Editing a nanobody against a Caenorhabditis SCP domain-containing protein

Target sequence: MKLFILLLLLVSTAYNQYPRLPDYRRQRCADETNAYRSHYAKQHSIANMNKLDYNPELEQKLLDKWASIEQCPDTSVKYEDGFVFGLNVKNSKGLIHNLASNAGSMEIACIETTGCEDVPVLSIVMDFG

Starting nanobody: QVQLVESGGALVQPGGSLRLSCAASGFTLRSYILRWYRQAPGKEREWVAGMFPGGSATSYEDSVKGRFTISRDDARNTVYLQMNSLKPEDTAVYYCNVPKRDNYWGQGTQVTVSS

Computed backbone of the complex, before any changes:
């Protein structure tokens, strides 16, 4: 039952939900990022790593950053106005490490785009505390 | 073979309105982020507005929020910029842009806002 529901949601949303994600994928983005942060905190003996809450209001900041870049971004990290942006976060453990290692961050949002490549790629924003 | 052609630029008075069009040929706009930029004399080109694939999300530079609206007609392969409450500082050449590979640009259309 749970797997069947998940499969239906993945099929129906993967092709039609650019750039804002359905709620289960928003939560998955936060959960995966929190999992990296939890592992990082254990490895580095960090006692007070905040759990990120998904904040849909940050999505517009991420859309604005993504849209304003003159060329389609390669995978990159940008810091601006108290936020950290991970653009086109693909297979970059070092990039995710930089996003996930700030213990003071409290909130996250995510979008997905295919504008530069033919496959969906996630982008992430977190407050930079 | 790939072309973007802007039109609709004009001389208007402050407070006026214009609608710019950008017609695309040689490719289908549907799958791309569609953007408008502008360049005032002696200044660098600056981003104005963007529309994500499918038209489900838009983004605007702060100085044009509430005054400018980006839209699209996928059947006509055209993107629009509706500009209301125009100000002298909106005077610029306006370009449409599709950021794929070498960034496709139009030739630009001149908007002049003057008394």
């Amino acid at each position: 039952m749970k797997l069947f529901i998940l499969l239906l949601l993945l099929v129906s949303t993967a092709y039609n939900q650019y750039p804002r994600l359905p709620d289960y994928r928003r939560q998955r983005c936060a959960d995966e990022t929190n999992a990296y942060r939890s592992h990082y905190a254990k490895q580095h003996s960090i006692a007070n790593m905040n759990k990120l809450d998904y904040n849909p209001e940050l999505e517009q900041k991420l859309l604005d950053k993504w849209a304003s870049i003159e060329q389609c971004p390669d995978t990159s990290v940008k810091y601006e106005d108290g936020f950290v942006f991970g653009l086109n976060v693909k297979n970059s453990k070092g990039l995710i490490h930089n996003l996930a290692s700030n213990a003071g961050s409290m909130e996250i949002a995510c979008i997905e785009t295919t504008g530069c490549e033919d496959v969906p790629v996630l982008s992430i924003v977190m407050d930079f505390g | 073979q790939v072309q973007l052609v802007e039109s609709g630029g004009a001389l208007v008075q402050p407070g006026g309105s214009l609608r710019l069009s950008c017609a695309a040929s040689g490719f289908t706009l549907r799958s791309y982020i569609l953007r408008w930029y502008r360049q005032a004399p002696g200044k660098e080109r600056e981003w104005v507005a963007g529309m994500f694939p499918g038209g489900s999300a838009t983004s605007y530079e702060d100085s044009v929020k509430g005054r400018f609206t980006i839209s699209r007609d996928d059947a006509r392969n055209t993107v629009y910029l509706q500009m209301n409450s125009l100000k002298p500082e909106d005077t610029a050449v306006y370009y449409c842009n599709v950021p794929k590979r070498d960034n496709y640009w139009g030739q630009g259309t001149q908007v002049t806002v003057s008394s």

The site combines a target helix bearing Gln60, Leu63, Asp64, Trp66 and Ala67, the following Ile69–Cys72 loop, and stretches around Pro19 and Asp118. Initially, binder Phe52 rests between target Pro19 and the helix, while binder Arg35 hydrogen-bonds to the backbone where the helix ends.

Numbering is sequential along each chain and follows no antibody scheme. All structures and outcomes are computed, and none has been confirmed by experiment. Each mutant edits the reference, the best binder so far, and is compared with it.

1. Under p.Ile33Leu + p.Ala57Val + p.Arg101Lys, interaction with the target is predicted to be favoured. In CDR2, Val57 keeps alanine's packing against target Pro19 and Leu63 and adds Tyr18, plausibly because its extra methyl groups cover more nonpolar surface. Binder Leu33 only grazes target Trp66, where isoleucine packed, and binder Lys101 hardly engages. Binder Ser56 loses its bond to the target backbone. No edit can be credited alone, and all carry forward.

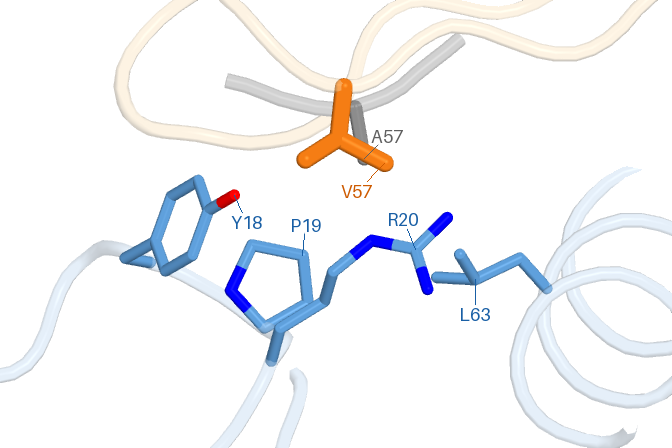
The p.Ala57Val edit beside target Tyr18, Pro19 and Leu63, with the old side chain gray, the new one orange and target residues blue. Only one of the repeated predictions is pictured each time, with dashes for its possible hydrogen bonds; the discussion ignores those that don't recur across predictions.

2. With p.Leu33Lys + p.Phe52Tyr + p.Ser59Leu, the nanobody ends up with far worse predicted binding. No reliable pose emerges, so explanations rest on the old contacts. Leucine cannot reproduce binder Ser59's side-chain hydrogen bonding to target Asp64, and the other edits may bring unwelcome polar groups near target Trp66.

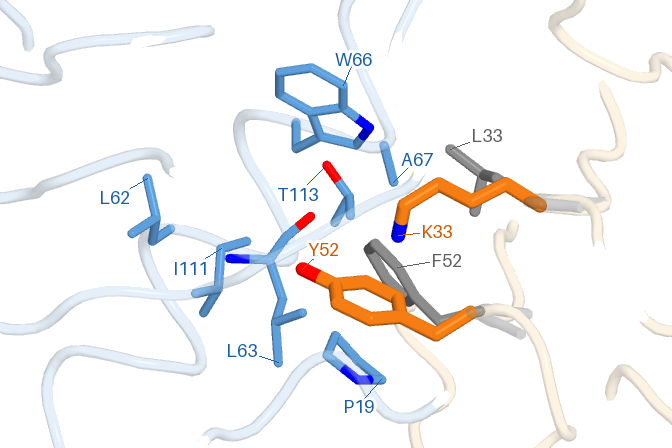
The p.Phe52Tyr + p.Leu33Lys edits, overlaid on the reference pose, near target Pro19, Leu63 and Trp66.

3. Put simply, p.Phe52Leu + p.Pro53Ala + p.Thr58Tyr is expected to make the binder stick far less tightly. Its placement is uncertain. Leucine may cover less of the target patch under binder Phe52, formed by Pro19, Leu63, Trp66, Ala67 and Thr113. Removing binder Pro53, which lies against target Gln17, could also loosen CDR2.

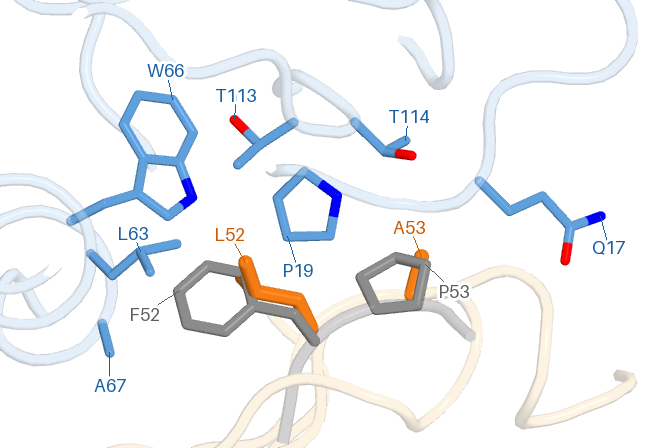
The p.Phe52Leu + p.Pro53Ala edits, overlaid on the reference pose, near target Gln17, Pro19 and Trp66.

4. Mutant p.Ser56Asp + p.Asn103Leu is modelled as a far looser binder than the reference. Binder Asp56 gains a hydrogen bond to target Tyr18, and CDR1 makes new bonds too. However, Leu103 in CDR3 loses asparagine's bond to the target Glu70 backbone, and binder Arg35 loses its bond to target Ala67. These losses may outweigh the gains.

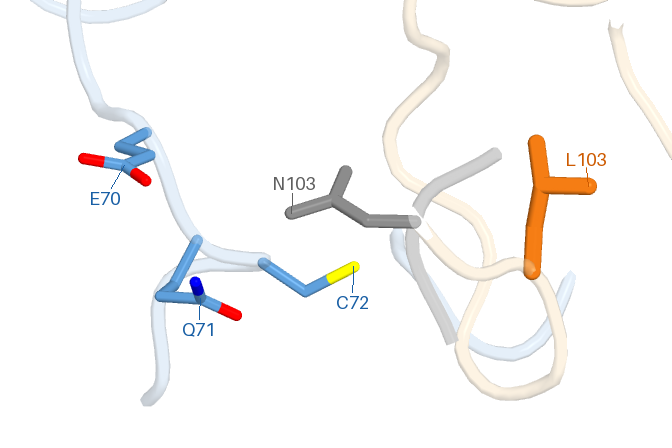
The p.Asn103Leu edit beside target Glu70, Gln71 and Cys72.

5. What p.Ser31Asp + p.Leu34Met + p.Pro99Arg produces is tighter predicted binding. In CDR3, the reference's Pro99 has no stable contact, whereas Arg99 hydrogen-bonds to the backbone of target Trp66 and Ile69 and lies against Trp66, Cys72 and Cys116. Arginine's reach and hydrogen-bond donors probably explain the gain, since neither edited CDR1 residue engages the target steadily. Binder Lys100 loses its salt bridge to target Asp118, while binder Arg30 reaches target Tyr15. All three edits carry forward.

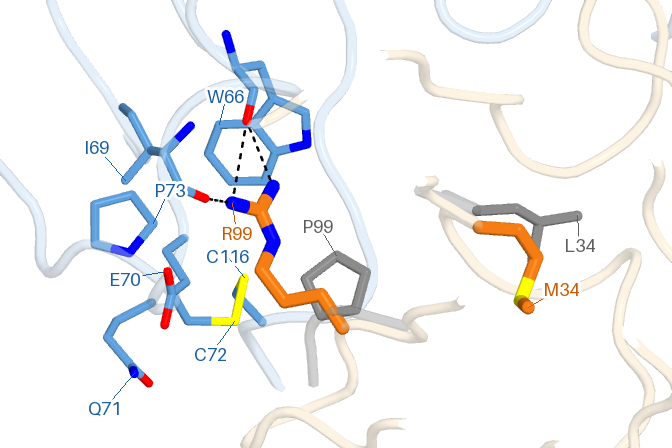
The p.Pro99Arg + p.Leu34Met edits with target Trp66, Ile69, Cys72 and Cys116.

6. Under p.Ser59Ala + p.Arg99Pro + p.Lys101Asp, interaction is predicted to be strongly disfavoured. The pose is unreliable, but the edits remove the binder's Ser59 hydroxyl and Arg99 donors. They also reverse the charge of binder Lys101, now the salt-bridge partner of target Asp118, possibly turning attraction into repulsion.

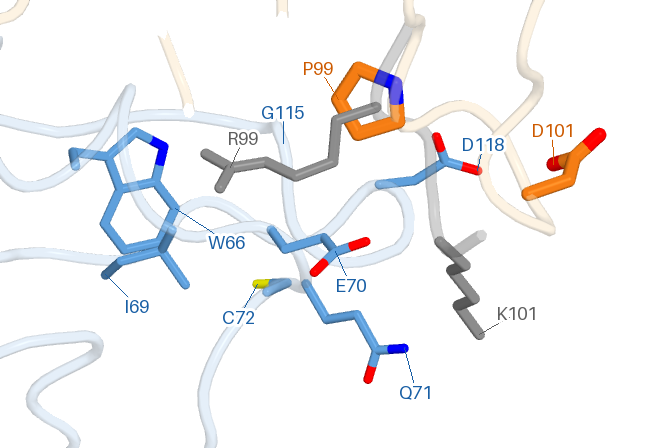
The p.Arg99Pro + p.Lys101Asp edits with target Trp66, Ile69 and Asp118.

7. As for p.Phe52Leu + p.Arg99Asn + p.Lys100Ile, modelled binding ends up far worse. The binder cannot be placed with confidence. Its Lys100 only brushes the target in the reference, so likelier causes are the missing Phe52 ring and an asparagine too short to reach Arg99's partners.

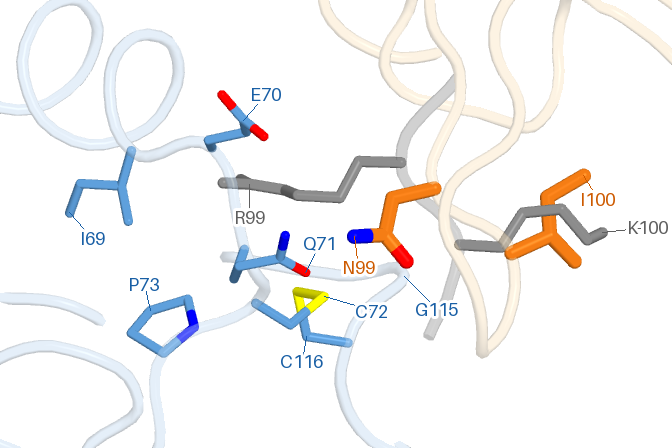
The p.Arg99Asn + p.Lys100Ile edits, overlaid on the reference pose, near target Ile69, Cys72 and Gly115.

8. In short, p.Phe52Arg + p.Thr58Val + p.Asn103Pro is predicted to make the binder hold far less tightly. Without a dependable pose, the causes are conjecture. Binder Arg52 would bring charge onto a hydrophobic patch, and proline lacks the amide with which binder Asn103 can bond to target Glu70 and Gln71.

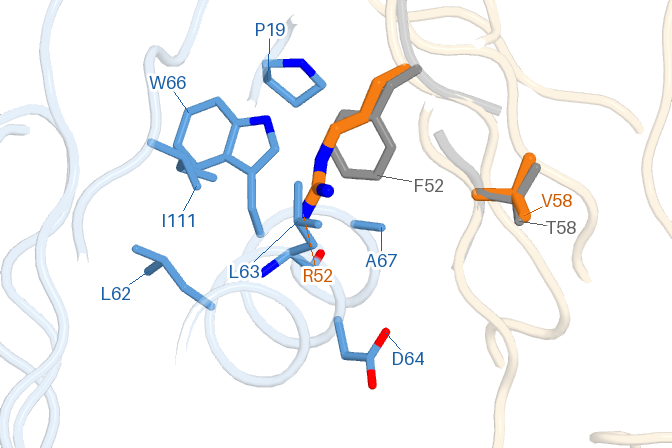
The p.Phe52Arg + p.Thr58Val edits, overlaid on the reference pose, near target Pro19, Leu63 and Trp66.

9. Mutant p.Gly54Lys + p.Lys100His is computed to bind more tightly than the reference. Where Gly54 in CDR2 only skims target Tyr15, lysine rests against both Tyr15 and Tyr18, and its long hydrocarbon stem plausibly suits these rings. Binder His100 stays peripheral, while binder Ser59 and Lys101 gain bonds to the backbone of target Asp64 and Gly115, respectively. The edits' separate effects are unknown, and both carry forward.

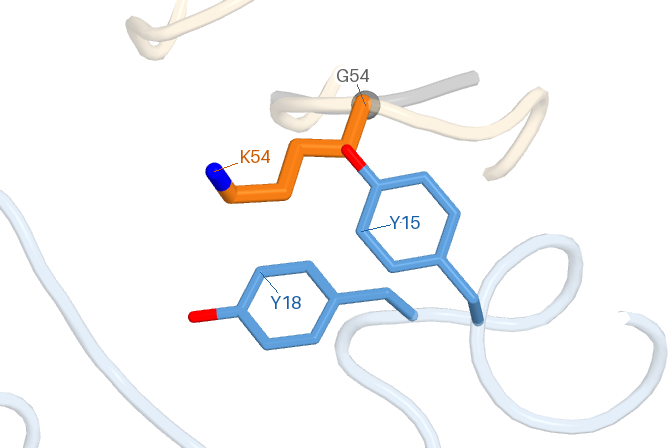
The p.Gly54Lys edit beside target Tyr15 and Tyr18.

10. What p.Arg35Gln + p.Ser59Asn yields is much weaker predicted binding. No trustworthy pose results, although both replacements are polar. Glutamine in CDR1 may be too short to span the backbone of target Ala67, Ile69 and Glu70 as arginine does, and asparagine may fit poorly against target Asp64.

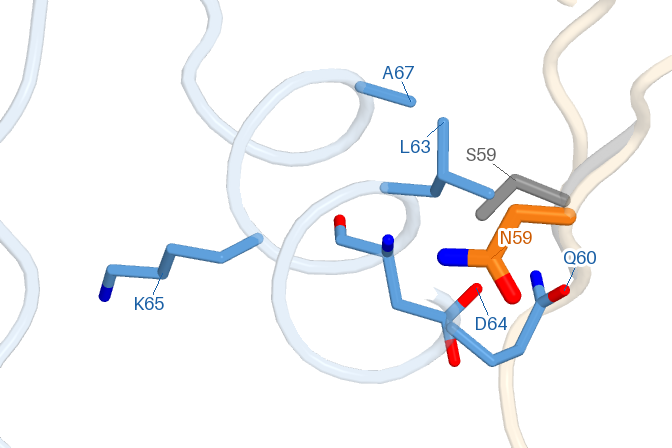
The p.Ser59Asn edit, overlaid on the reference pose, near target Gln60, Leu63 and Asp64.

11. Under p.Phe52Met + p.Ser59Glu + p.Arg99Trp, interaction is expected to be heavily disfavoured. The binder's position is unresolved. Its Glu59 would face the like-charged target Asp64, tryptophan probably cannot reproduce binder Arg99's spread of hydrogen bonds, and methionine trades a flat ring for a flexible chain.

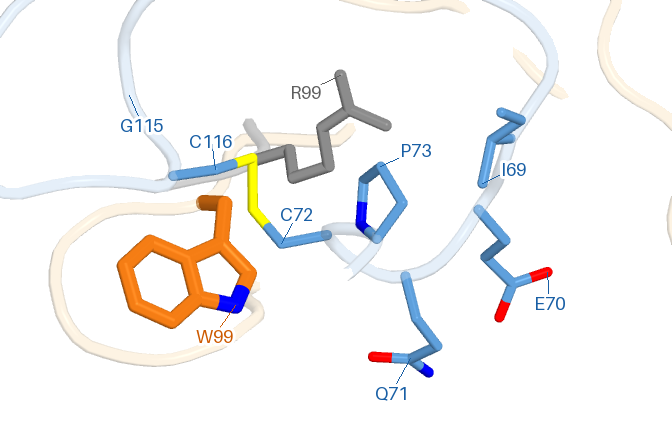
The p.Arg99Trp edit, overlaid on the reference pose, near target Ile69, Cys72 and Cys116.

12. With p.Phe52Ile + p.Ser56Phe, the nanobody ends up binding far worse in the prediction. Binder Ile52 keeps target Pro19 and Trp66 but loses Leu63 and Ala67, and binder Val57 also leaves Leu63. Binder Phe56 finds no lasting partner, where serine had little contact anyway. This suggests that position 52 needs shape as well as hydrophobicity.

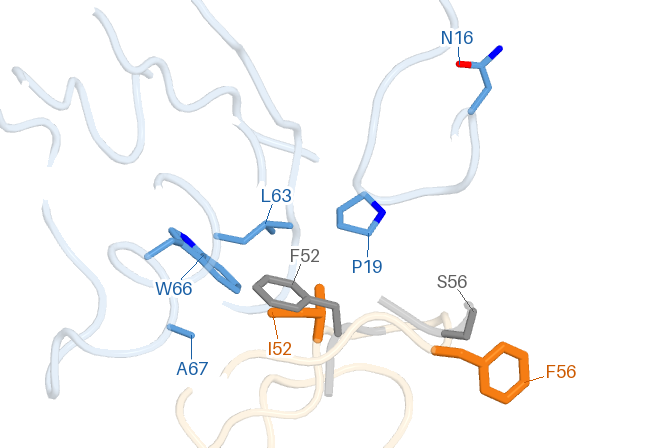
The p.Phe52Ile + p.Ser56Phe edits with target Asn16, Pro19, Leu63 and Trp66.

13. Put plainly, p.Pro53Ala + p.Ser59Trp makes the modelled grip far weaker. Binder Trp59 still bonds to target Asp64 but loses serine's bond to its backbone, and neighbouring binder Thr58 loses its bond to target Gln60. Binder Ala53 only grazes target Tyr18, where proline packed. The added bulk or the missing proline may shift CDR2.

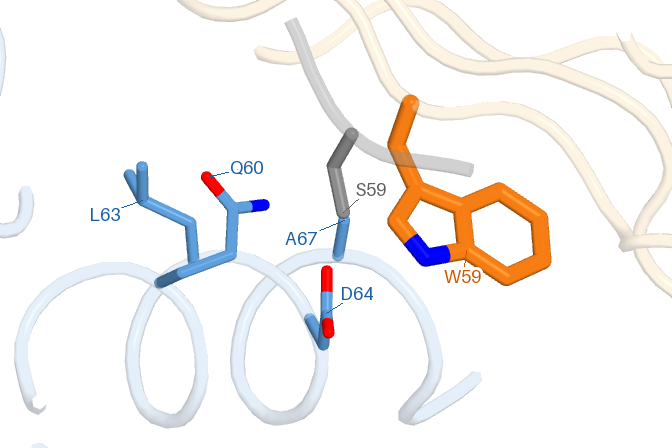
The p.Ser59Trp edit beside target Gln60, Leu63 and Asp64.

14. Mutant p.Arg35Leu + p.Phe52Trp + p.Arg99Lys is predicted to bind more loosely than the reference. Binder Leu35 forfeits arginine's bonds to the target backbone. However, binder Lys99 bonds to the backbone of target Ala67, Ile69 and Gln71, and binder Trp52 still covers target Pro19, Leu63 and Trp66. Such partial compensation may explain why the loss is clear without being drastic.

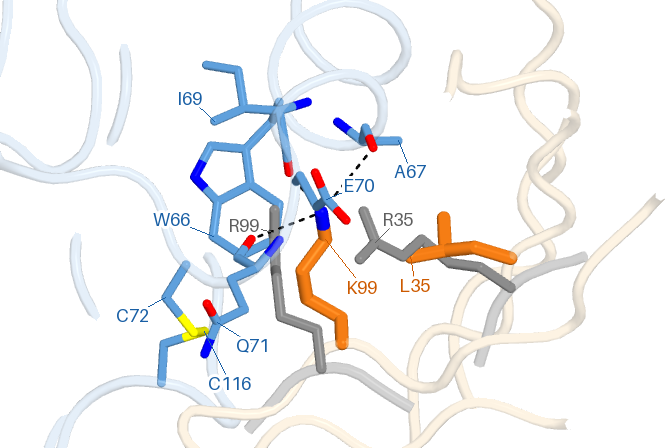
The p.Arg99Lys + p.Arg35Leu edits with target Ala67, Ile69, Glu70 and Gln71.

15. What p.Arg35Tyr + p.Lys54Tyr + p.Thr58Gln gives is far weaker computed binding. No convincing pose is found. A rigid tyrosine probably cannot replace binder Arg35's bonds at the end of the target helix. Binder Lys54's packing is also at stake, while binder Thr58 bonds through its backbone, so its contacts say little about side-chain preference.

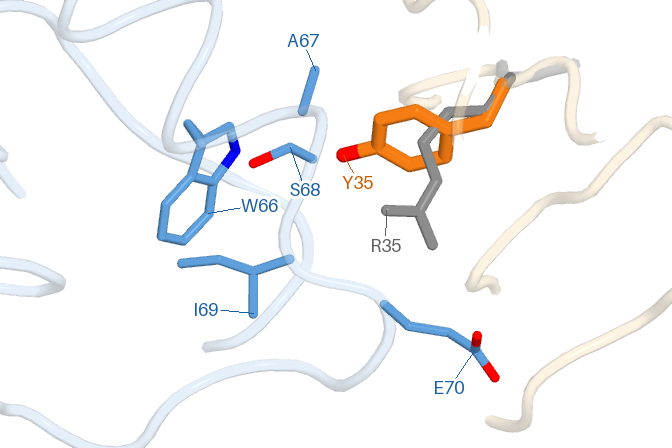
The p.Arg35Tyr edit, overlaid on the reference pose, near target Ala67, Ile69 and Glu70.

The best design is mutant 9, which has a confidently modelled interface and is predicted to bind far better than the starting nanobody. It carries p.Ser31Asp + p.Ile33Leu + p.Leu34Met + p.Gly54Lys + p.Ala57Val + p.Pro99Arg + p.Lys100His + p.Arg101Lys.

Final sequence: QVQLVESGGALVQPGGSLRLSCAASGFTLRDYLMRWYRQAPGKEREWVAGMFPKGSVTSYEDSVKGRFTISRDDARNTVYLQMNSLKPEDTAVYYCNVRHKDNYWGQGTQVTVSS

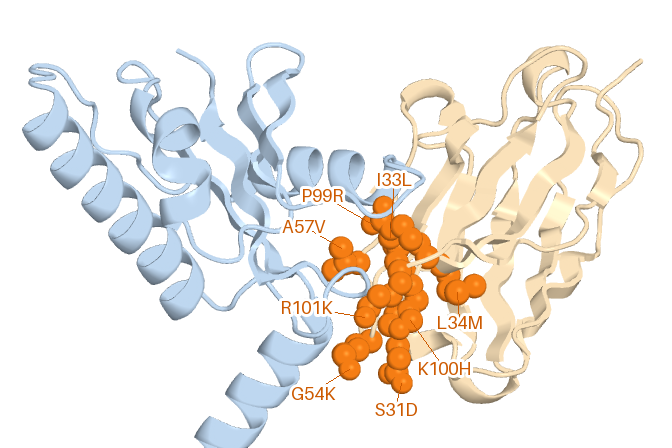
The final complex, with the target pale blue, the binder pale orange and side chains that differ from the start as orange spheres.

Because edits always come in groups, preferences at single positions are inferences. The predictions favour long hydrogen-bond donors, binder Arg35 and Arg99, facing the target backbone from Trp66 to Glu70, supported by binder Asn103. Over target Pro19, Leu63 and Trp66 they favour the binder's aromatic Phe52, with nonpolar Val57 alongside. They also favour small, polar Ser59 against target Asp64, Pro53 and Lys54 against the target tyrosines, and positive Lys101 near target Asp118. They argue against replacing Phe52 or either arginine, removing the amide at binder position 103, enlarging position 59, or placing acidic side chains opposite those target aspartates.